Biochemist: This site asks a binder to cover exposed hydrophobic side chains while accommodating the acidic and basic groups scattered around them. The target is a CYTH domain-containing protein from Alphaproteobacteria, and the binder is a nanobody, numbered sequentially rather than by an antibody scheme.

Target: MRTGADEAAAPKYAHIERERRWLIDPTRLPPLPADHVLIEDRYLAGTRMRLRRMTDSGGGGVALKLTKKYPADDPLARAIVTAYLDEPEYALLAELPGTAIVKRRYDLVSGDLTYSVDRFEGALAGLILAEIEWPDDRGLRGLPAPPGTIREVSDDPRYQGGSLVAHGIPKED

Starting nanobody: QVQLQESGGGLVQAGGSLRLSCAASGNIRFIKHRGWYRQAPGKEREFVAAIPGPRTTVYADSVKGRFTISRDNAKNTVYLQMNSLKPEDTAVYYCASFGSGYWGQGTQVTVSS

Predicted starting complex, target first:
């Protein structure tokens, strides 16, 4: 297992995103709150960059960002760089070639934890992924799976957004 | 836009206490969990404390038992109570929304021996 070496290889100004992700059975998912964030992603062609518009379902406004995720040996810890955008910046970048994903992100409280539950739409309709981010590696690895879990997919590259836009929902065998 | 603003830093003698505040403005639904990081001169930024869940706090080993993170949801503010301060705690302390990429400008904490 690599630890400090992964952080030492990260680009200047990057932050380490530490998260785990699970494939969720929609028939076993507990009720979700009505409030959510609409997430519209555009994966920019030929790049590792994702343009994201986030809209609060309750009318609380919009956040716009561009994120680049870097390759990592540890699938639970990935260097990212994020720039927050104003509307003119977003509009220019949205004209670049890319492929869209749409999903709704809900908070699922389970015990002392809050998971993010993403319900995908459009071409990826039927896919539900849960995720949780944590500040440290040891704590992250000790967290339980959320309710409704089929299996953890943290180390399955087919469930990464870039692969989902290119190949669709992976077949579970 | 979401902005994070730290306050409460300063100069304190070893063994003393300070309380840092991190106020958020903008729509907090776009902020994931807030936490504190610090960076001492010549060192890499390191995690200090976070509230990653509704009743869950996490601390770096170097500050456990001395620092307490808390929040006031009505004020959209997260606090870091720092007790029993040591010269090794000297650093710029940053409030951050981990996973969301929002960072404050930092507040200097200097602990004199």
């Amino acid at each position: 297992m690599r630890t400090g070496a992964d952080e030492a290889a990260a680009p200047k100004y990057a932050h380490i995103e530490r998260e785990r992700r699970w494939l969720i059975d929609p028939t076993r998912l507990p009720p979700l709150p009505a409030d959510h964030v609409l997430i519209e992603d555009r994966y920019l062609a030929g790049t590792r960059m994702r343009l994201r518009r986030m809209t609060d379902s309750g009318g609380g406004g919009v956040a716009l960002k561009l994120t680049k995720k870097y390759p990592a040996d540890d699938p639970l810890a990935r260097a990212i760089v994020t720039a927050y955008l104003d509307e003119p910046e977003y509009a220019l970048l949205a004209e670049l070639p890319g492929t869209a994903i749409v999903k709704r992100r809900y908070d699922l409280v389970s015990g002392d934890l809050t998971y993010s539950v993403d319900r995908f739409e459009g071409a990826l309709a039927g896919l539900i992924l849960a995720e949780i981010e944590w500040p440290d590696d040891r704590g992250l690895r000790g967290l339980p799976a959320p309710p409704g879990t089929i299996r953890e997919v943290s180390d399955d590259p087919r469930y990464q957004g870039g692969s989902l836009v290119a190949h669709g929902i992976p077949k579970e065998d | 836009q979401v902005q994070l603003q730290e306050s409460g830093g300063g100069l304190v003698q070893a063994g003393g206490s300070l309380r840092l505040s991190c106020a958020a403005s903008g729509n907090i639904r776009f902020i994931k969990h807030r936490g504190w990081y610090r960076q001492a001169p010549g060192k890499e930024r390191e995690f200090v404390a976070a509230i990653p869940g509704p009743r869950t706090t996490v601390y770096a080993d170097s500050v456990k038992g001395r620092f307490t993170i808390s929040r006031d949801n009505a004020k959209n503010t997260v606090y870091l109570q720092m007790n029993s301060l040591k010269p090794e705690d000297t650093a710029v302390y940053y409030c951050a929304s981990f996973g969301s990429g929002y960072w404050g400008q930092g507040t200097q904490v200097t602990v004199s021996s």

Structural biologist: Every structure and binding effect here is a computed estimate, not a measurement. Initially, the nanobody's CDR1 lies near target Asp56, CDR2 covers target Trp134 and Pro135, and CDR3 reaches target Tyr84 and Glu133.

Biochemist: The first round puts glycine in place of the nanobody's Asn27 and asparagine in place of Arg55. Is predicted binding stronger or weaker?

Structural biologist: Neither; about equal. CDR1 loses hydrogen bonds to target Asp56 and Gly60, and CDR2 its salt bridge to target Asp112. These links may be worth little here. The starting design remains the running best.

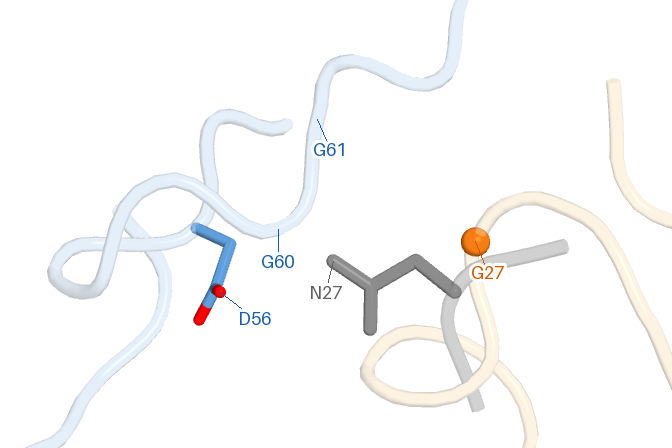
Glycine in place of Asn27 near Asp56 and Gly60, with the old side chain gray, the new orange and target residues blue. In every panel, a dashed line is a polar contact in that particular model; some don't hold up in repeat predictions, and the text doesn't count them.

Biochemist: Are lysine in place of His33, valine in place of Thr56, leucine in place of Thr57 and aspartate in place of Gly101 harmful or helpful?

Structural biologist: Helpful, by prediction, and all four join the running best. Lys33 in CDR1 and Asp101 in CDR3 gain hydrogen bonds to the target's Glu133 backbone and Thr82, respectively. Val56 in CDR2 gives up a hydrogen bond but rests against target Asp112 and Trp134, while Leu57 makes no lasting contact. No single mutation can claim the credit.

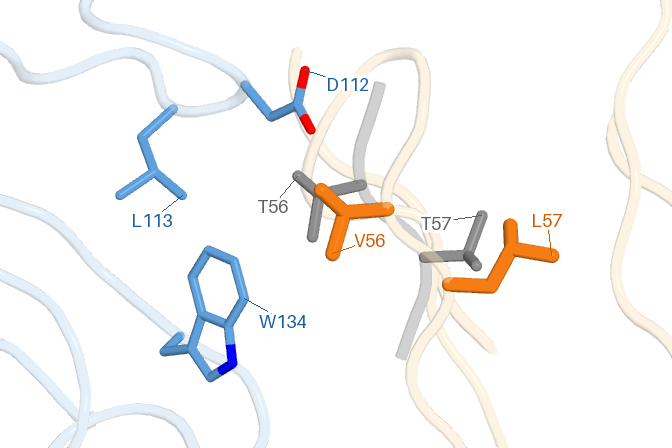
Valine in place of Thr56 and leucine in place of Thr57, with target Asp112 and Trp134.

Biochemist: Would leucine in place of Pro52, with asparagine in place of Ser100, raise or lower binding?

Structural biologist: Raise it, the prediction says, so both are kept. Leu52 covers target Trp134 and Pro135, where proline now reaches only Trp134. Asn100 loses the backbone hydrogen bond to target Tyr84, and the nanobody's Lys33 bonds to the target's Thr114 backbone. Better hydrophobic coverage is a plausible cause, though not an isolated one.

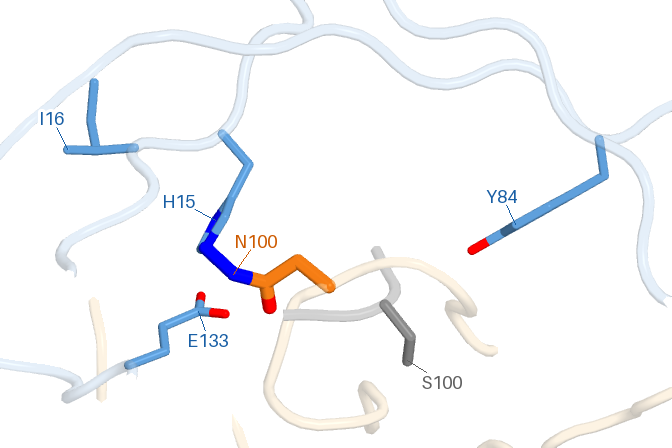
Asparagine in place of Ser100, with target His15 and Tyr84.

Biochemist: Would tyrosine in place of Asn100 leave it binding any differently?

Structural biologist: Yes, more strongly in the prediction, and it joins the running best. Asparagine only grazes target Tyr84; tyrosine restores the backbone hydrogen bond and lies against target Met54, which the nanobody's Phe30 vacates. An aromatic ring probably suits that flexible, nonpolar methionine.

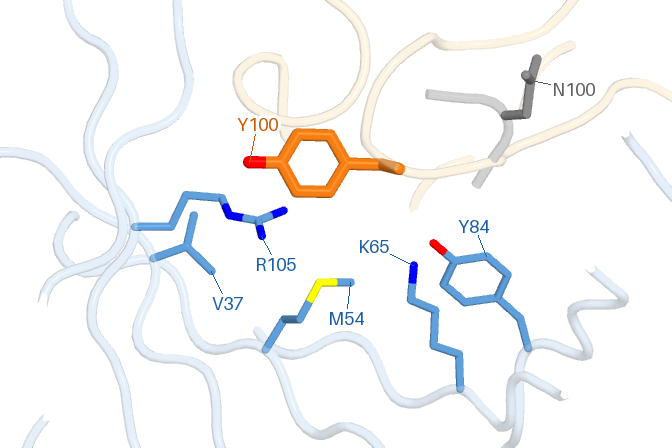
Tyrosine in place of Asn100 near target Met54 and Tyr84, with the old binder laid onto the new pose.

Biochemist: With proline in place of Arg55 and alanine in place of Tyr100, should we expect improvement?

Structural biologist: No, expect a steep decline. Proline cannot form the salt bridge to target Asp112. Alanine leaves target Met54 and Tyr84, its backbone bonding to target Lys65 instead, and neighbouring Gly99 loses its bond to target Glu133. Removing the ring may unsettle CDR3, though proline could contribute.

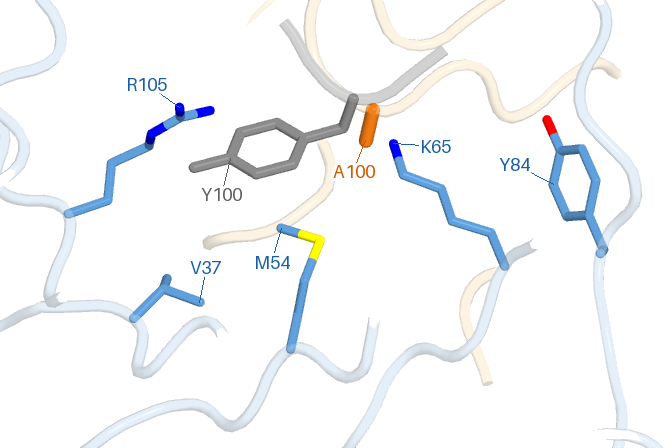
Alanine in place of Tyr100, with target Met54, Lys65 and Tyr84.

Biochemist: Do aspartate in place of Leu52 and serine in place of Phe98 weaken binding?

Structural biologist: Yes, predicted binding falls sharply. Leu52 and CDR3's Phe98 both touch target Pro135, with leucine also against Trp134 and phenylalanine against Glu133. The small polar replacements hardly reach the target, presumably leaving that patch poorly covered.

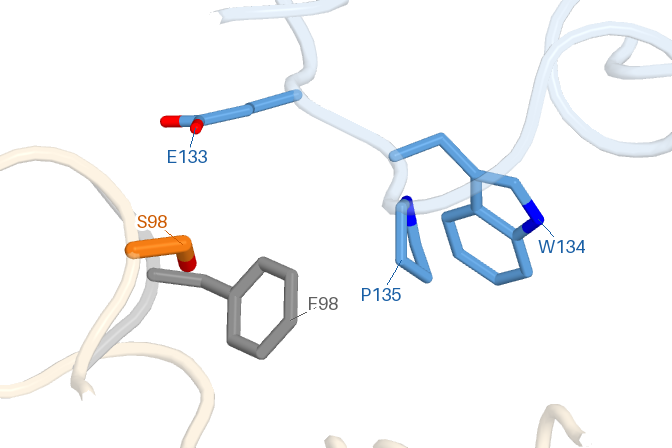
Serine in place of Phe98, with target Glu133, Trp134 and Pro135.

Biochemist: Is binding stronger or weaker with valine in place of Lys33?

Structural biologist: Weaker, as modelled. Valine's side chain cannot donate a hydrogen bond to the target's Thr114 backbone and finds no stable partner, while other CDR1 contacts shift. Lysine's reach and amino group both seem useful.

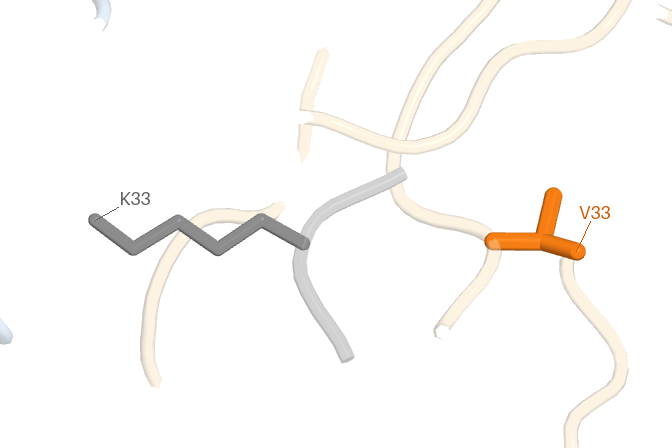
Valine in place of Lys33, with the old binder laid onto the new pose and no target residue close enough to draw.

Biochemist: Is tyrosine in place of Lys33, with isoleucine in place of Leu52, harmful or helpful?

Structural biologist: Harmful, in the prediction. Tyrosine keeps the bond to target Thr114, and isoleucine still meets target Trp134 and Pro135, so the contacts don't explain it. Lysine's charge or leucine's shape might matter.

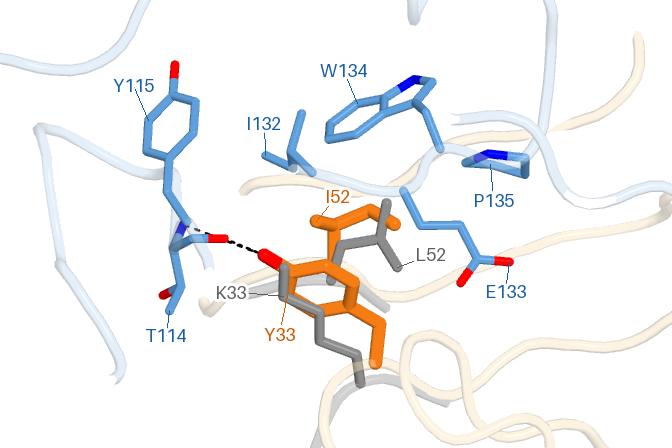
Tyrosine in place of Lys33 and isoleucine in place of Leu52, with target Thr114, Trp134 and Pro135.

Biochemist: Would methionine in place of Leu52 and isoleucine in place of Val58 raise or lower binding?

Structural biologist: Neither; predicted binding holds level, and the running best stands. Both CDR2 positions stay against target Trp134 and Pro135, which apparently accept this pair of similar nonpolar side chains.

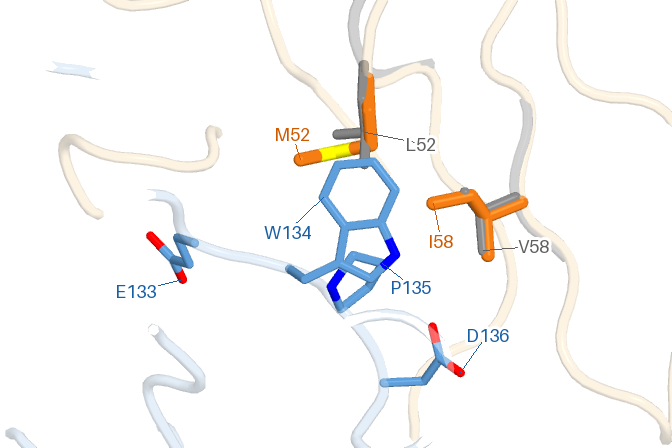
Methionine in place of Leu52 and isoleucine in place of Val58, with target Trp134 and Pro135.

Biochemist: Would glutamate in place of Tyr100 make it bind any differently?

Structural biologist: Yes, more weakly, as computed. Glutamate keeps the contacts with target Met54 and Tyr84 and even adds a salt bridge to target Lys65. Stripping water from a carboxylate may cost more than that bridge repays, and a ring probably fills the space better.

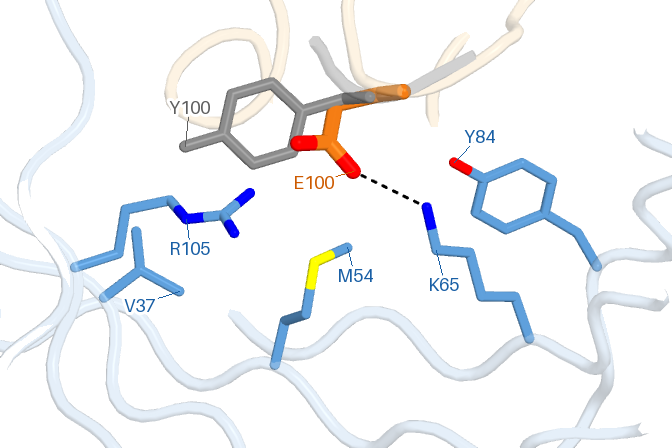
Glutamate in place of Tyr100, with target Met54, Lys65 and Tyr84.

Biochemist: Should we expect improvement from lysine in place of Gly99?

Structural biologist: No, expect no meaningful change, so glycine stays. The backbone bond to target Glu133 survives, and lysine adds salt bridges to target Glu19 and Glu131. It also approaches target Arg105, whose positive charge may cancel the benefit.

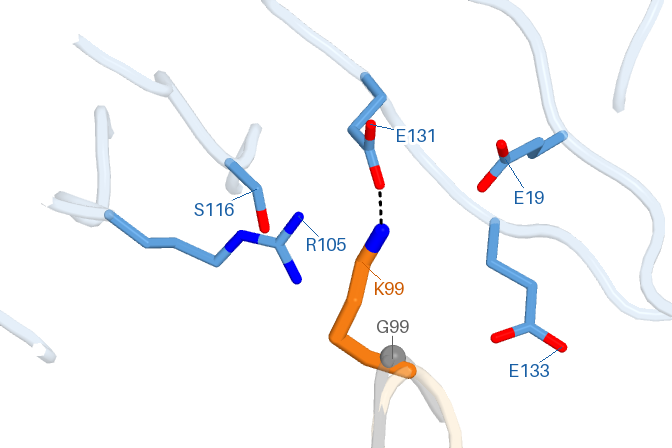
Lysine in place of Gly99, with target Glu19, Arg105 and Glu131.

Biochemist: Take asparagine in place of Lys33, tryptophan in place of Leu52, glutamine in place of Gly99 and isoleucine in place of Tyr102. Does binding weaken?

Structural biologist: Yes, greatly, by prediction. Asn33 loses the bond to target Thr114, although Trp52 still covers the hydrophobic patch. Gln99 exchanges target Glu133 for Arg105, Asp107 and Ser116. Ile102 only skims target Tyr84, and the nanobody's Tyr100 loses its bond there. CDR3 seems displaced, but the blame cannot be divided.

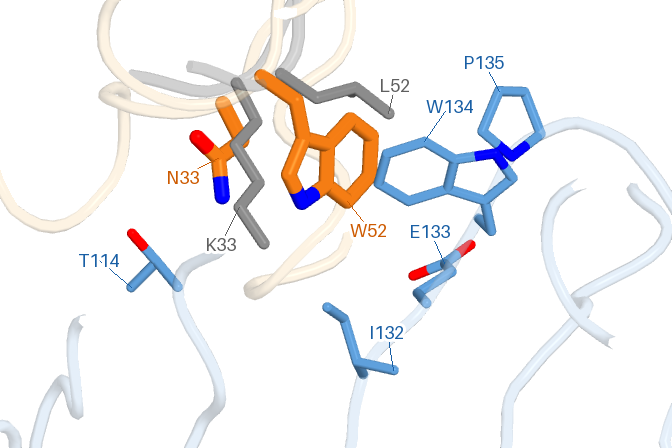
Tryptophan in place of Leu52 and asparagine in place of Lys33, with target Thr114, Trp134 and Pro135.

Biochemist: Stronger or weaker with tyrosine in place of Leu52, lysine in place of Arg55, leucine in place of Phe98 and tryptophan in place of Tyr102?

Structural biologist: Much weaker, as predicted. Tyr52 and Trp102 retain their predecessors' partners, but Lys55 forms no salt bridge with target Asp112, and Leu98 loses target Glu133 and Pro135. Phenylalanine's longer reach may matter, though this round cannot single it out.

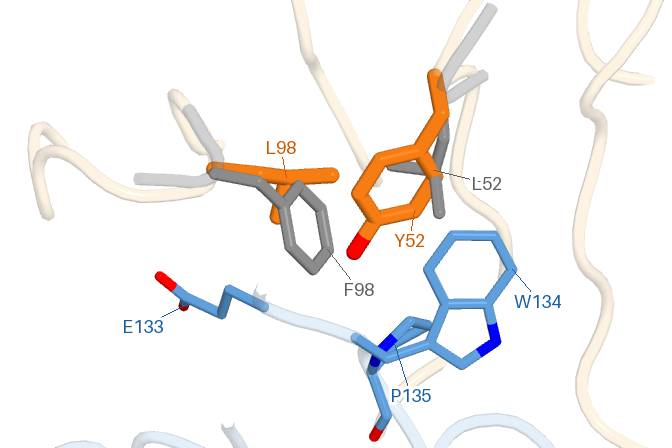
Tyrosine in place of Leu52 and leucine in place of Phe98, with target Glu133, Trp134 and Pro135.

Biochemist: Are isoleucine in place of Leu52 and isoleucine in place of Tyr100 harmful or helpful?

Structural biologist: Very harmful, in the model. Ile52 keeps leucine's contacts, but Ile100 abandons target Met54 and Tyr84 for His15. The nanobody's Asp101 trades its bond with target Thr82 for a salt bridge to Lys65. Hydrophobicity alone seems insufficient at position 100.

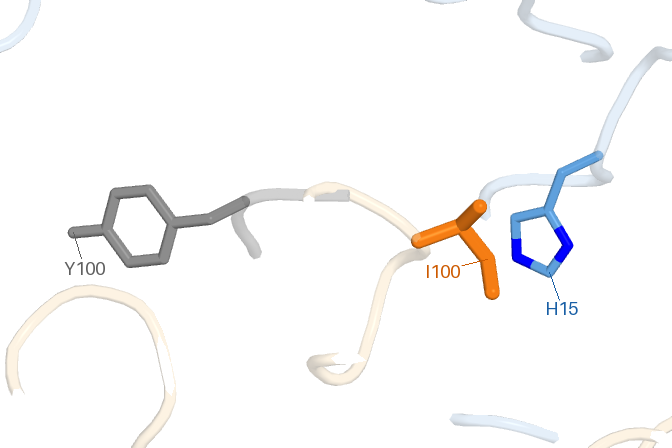
Isoleucine in place of Tyr100 near target His15, with the old binder laid onto the new pose.

Biochemist: Would tryptophan in place of Phe30, with isoleucine in place of Leu52, raise or lower binding?

Structural biologist: Lower it, the prediction suggests. The larger CDR1 ring leaves target Val37 for Gly61, Val62 and Ala63, while Ile52 keeps leucine's partners. Every variant containing Ile52 so far fares worse, so tryptophan may not be responsible.

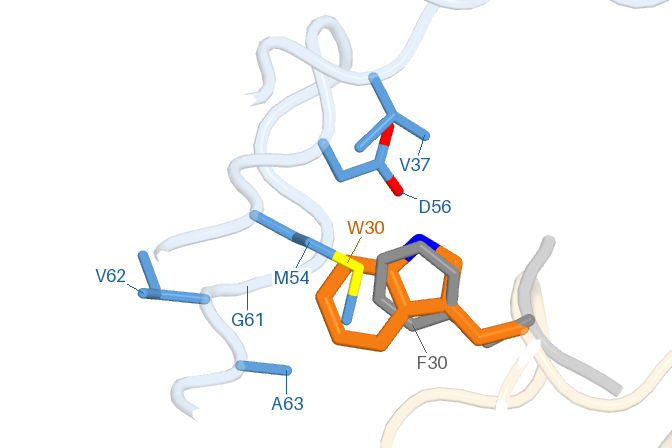
Tryptophan in place of Phe30, with target Val37, Gly61, Val62 and Ala63.

Biochemist: Would leucine in place of Arg55 and histidine in place of Tyr102 change binding?

Structural biologist: Yes, it is predicted to weaken. Leucine touches target Asp112 without pairing with its charge, and histidine offers target Tyr84 a smaller ring. Since the first round loses that salt bridge without apparent cost, the ring may share responsibility.

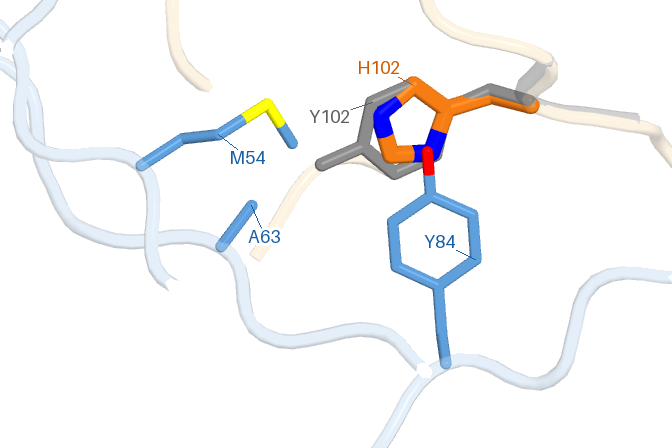
Histidine in place of Tyr102, with target Met54, Ala63 and Tyr84.

Biochemist: Should we expect improvement from histidine in place of Lys33 and asparagine in place of Tyr100?

Structural biologist: No, expect a large decline from undoing these earlier mutations. His33 loses target Thr114. Asn100 keeps the backbone bond to target Tyr84 but leaves Met54, again suggesting that tyrosine's side chain matters.

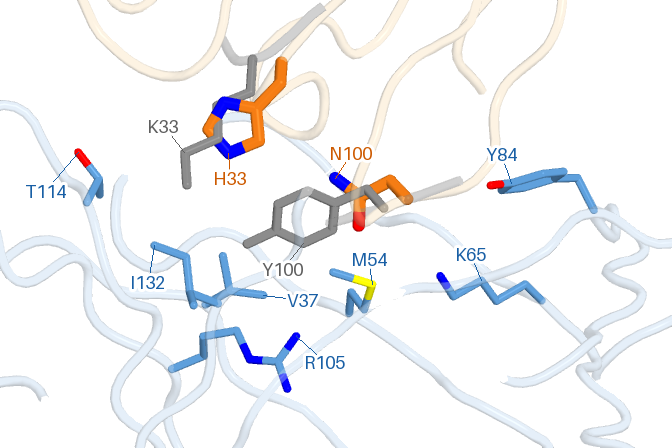
Asparagine in place of Tyr100 and histidine in place of Lys33, with target Met54, Tyr84 and Thr114.

Biochemist: Do histidine in place of Arg29, valine in place of Leu52, tyrosine in place of Arg55 and tyrosine in place of Phe98 weaken binding?

Structural biologist: Yes, severely, as computed. His29 in CDR1 loses arginine's salt bridges to target Asp56 and Asp107, and Tyr55 scarcely meets target Asp112. Val52 and Tyr98 keep their partners. Losing positive charge opposite these aspartates is a plausible contributor.

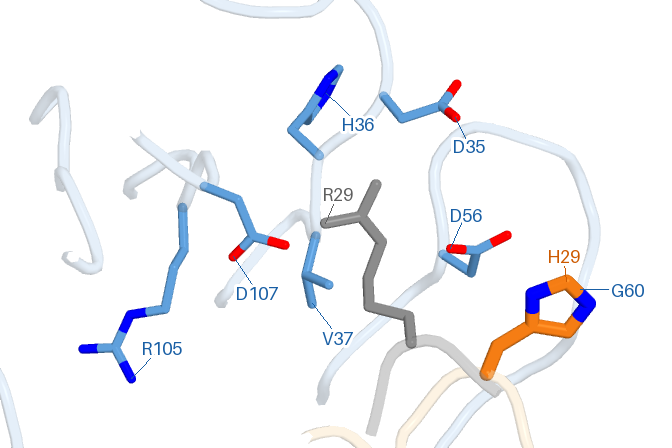
Histidine in place of Arg29, with target Asp35, Asp56 and Asp107.

Biochemist: Which design comes out best overall?

Structural biologist: The fourth round's, carrying Lys33, Leu52, Val56, Leu57, Tyr100 and Asp101. It is predicted to bind far better than the start, with a confidently modelled interface.

Final nanobody: QVQLQESGGGLVQAGGSLRLSCAASGNIRFIKKRGWYRQAPGKEREFVAAILGPRVLVYADSVKGRFTISRDNAKNTVYLQMNSLKPEDTAVYYCASFGYDYWGQGTQVTVSS

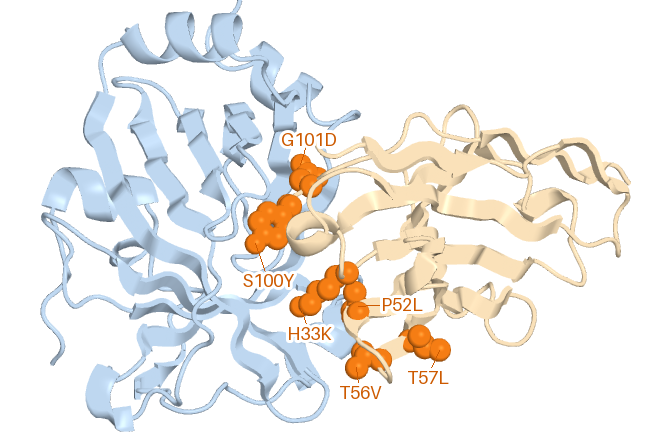
The whole final complex, with the target pale blue, the binder pale orange and side chains that differ from the start as orange spheres.

Biochemist: What does this target want from a binder?

Structural biologist: The predictions most clearly favor the nanobody's Tyr100 against target Met54 and Lys33 reaching the target's Thr114 backbone, each supported by single mutations. Combined mutations suggest nonpolar cover for target Trp134 and Pro135, from leucine or methionine at nanobody position 52, aliphatic residues at 56 and 58, and Phe98. They also support keeping Arg29 opposite the target's aspartates, Asp101 by target Thr82, Tyr102 by target Tyr84 and, less certainly, Arg55.

The predictions disfavor valine at 33, small, acidic or branched replacements for Tyr100, and polar substitutions over the hydrophobic patch. Branching close to the backbone or aromatic bulk at 52 also looks risky, though neither appears alone. Nor is an extra salt bridge a reason to expect stronger binding: the predictions give no reward for adding one at 99 or 100.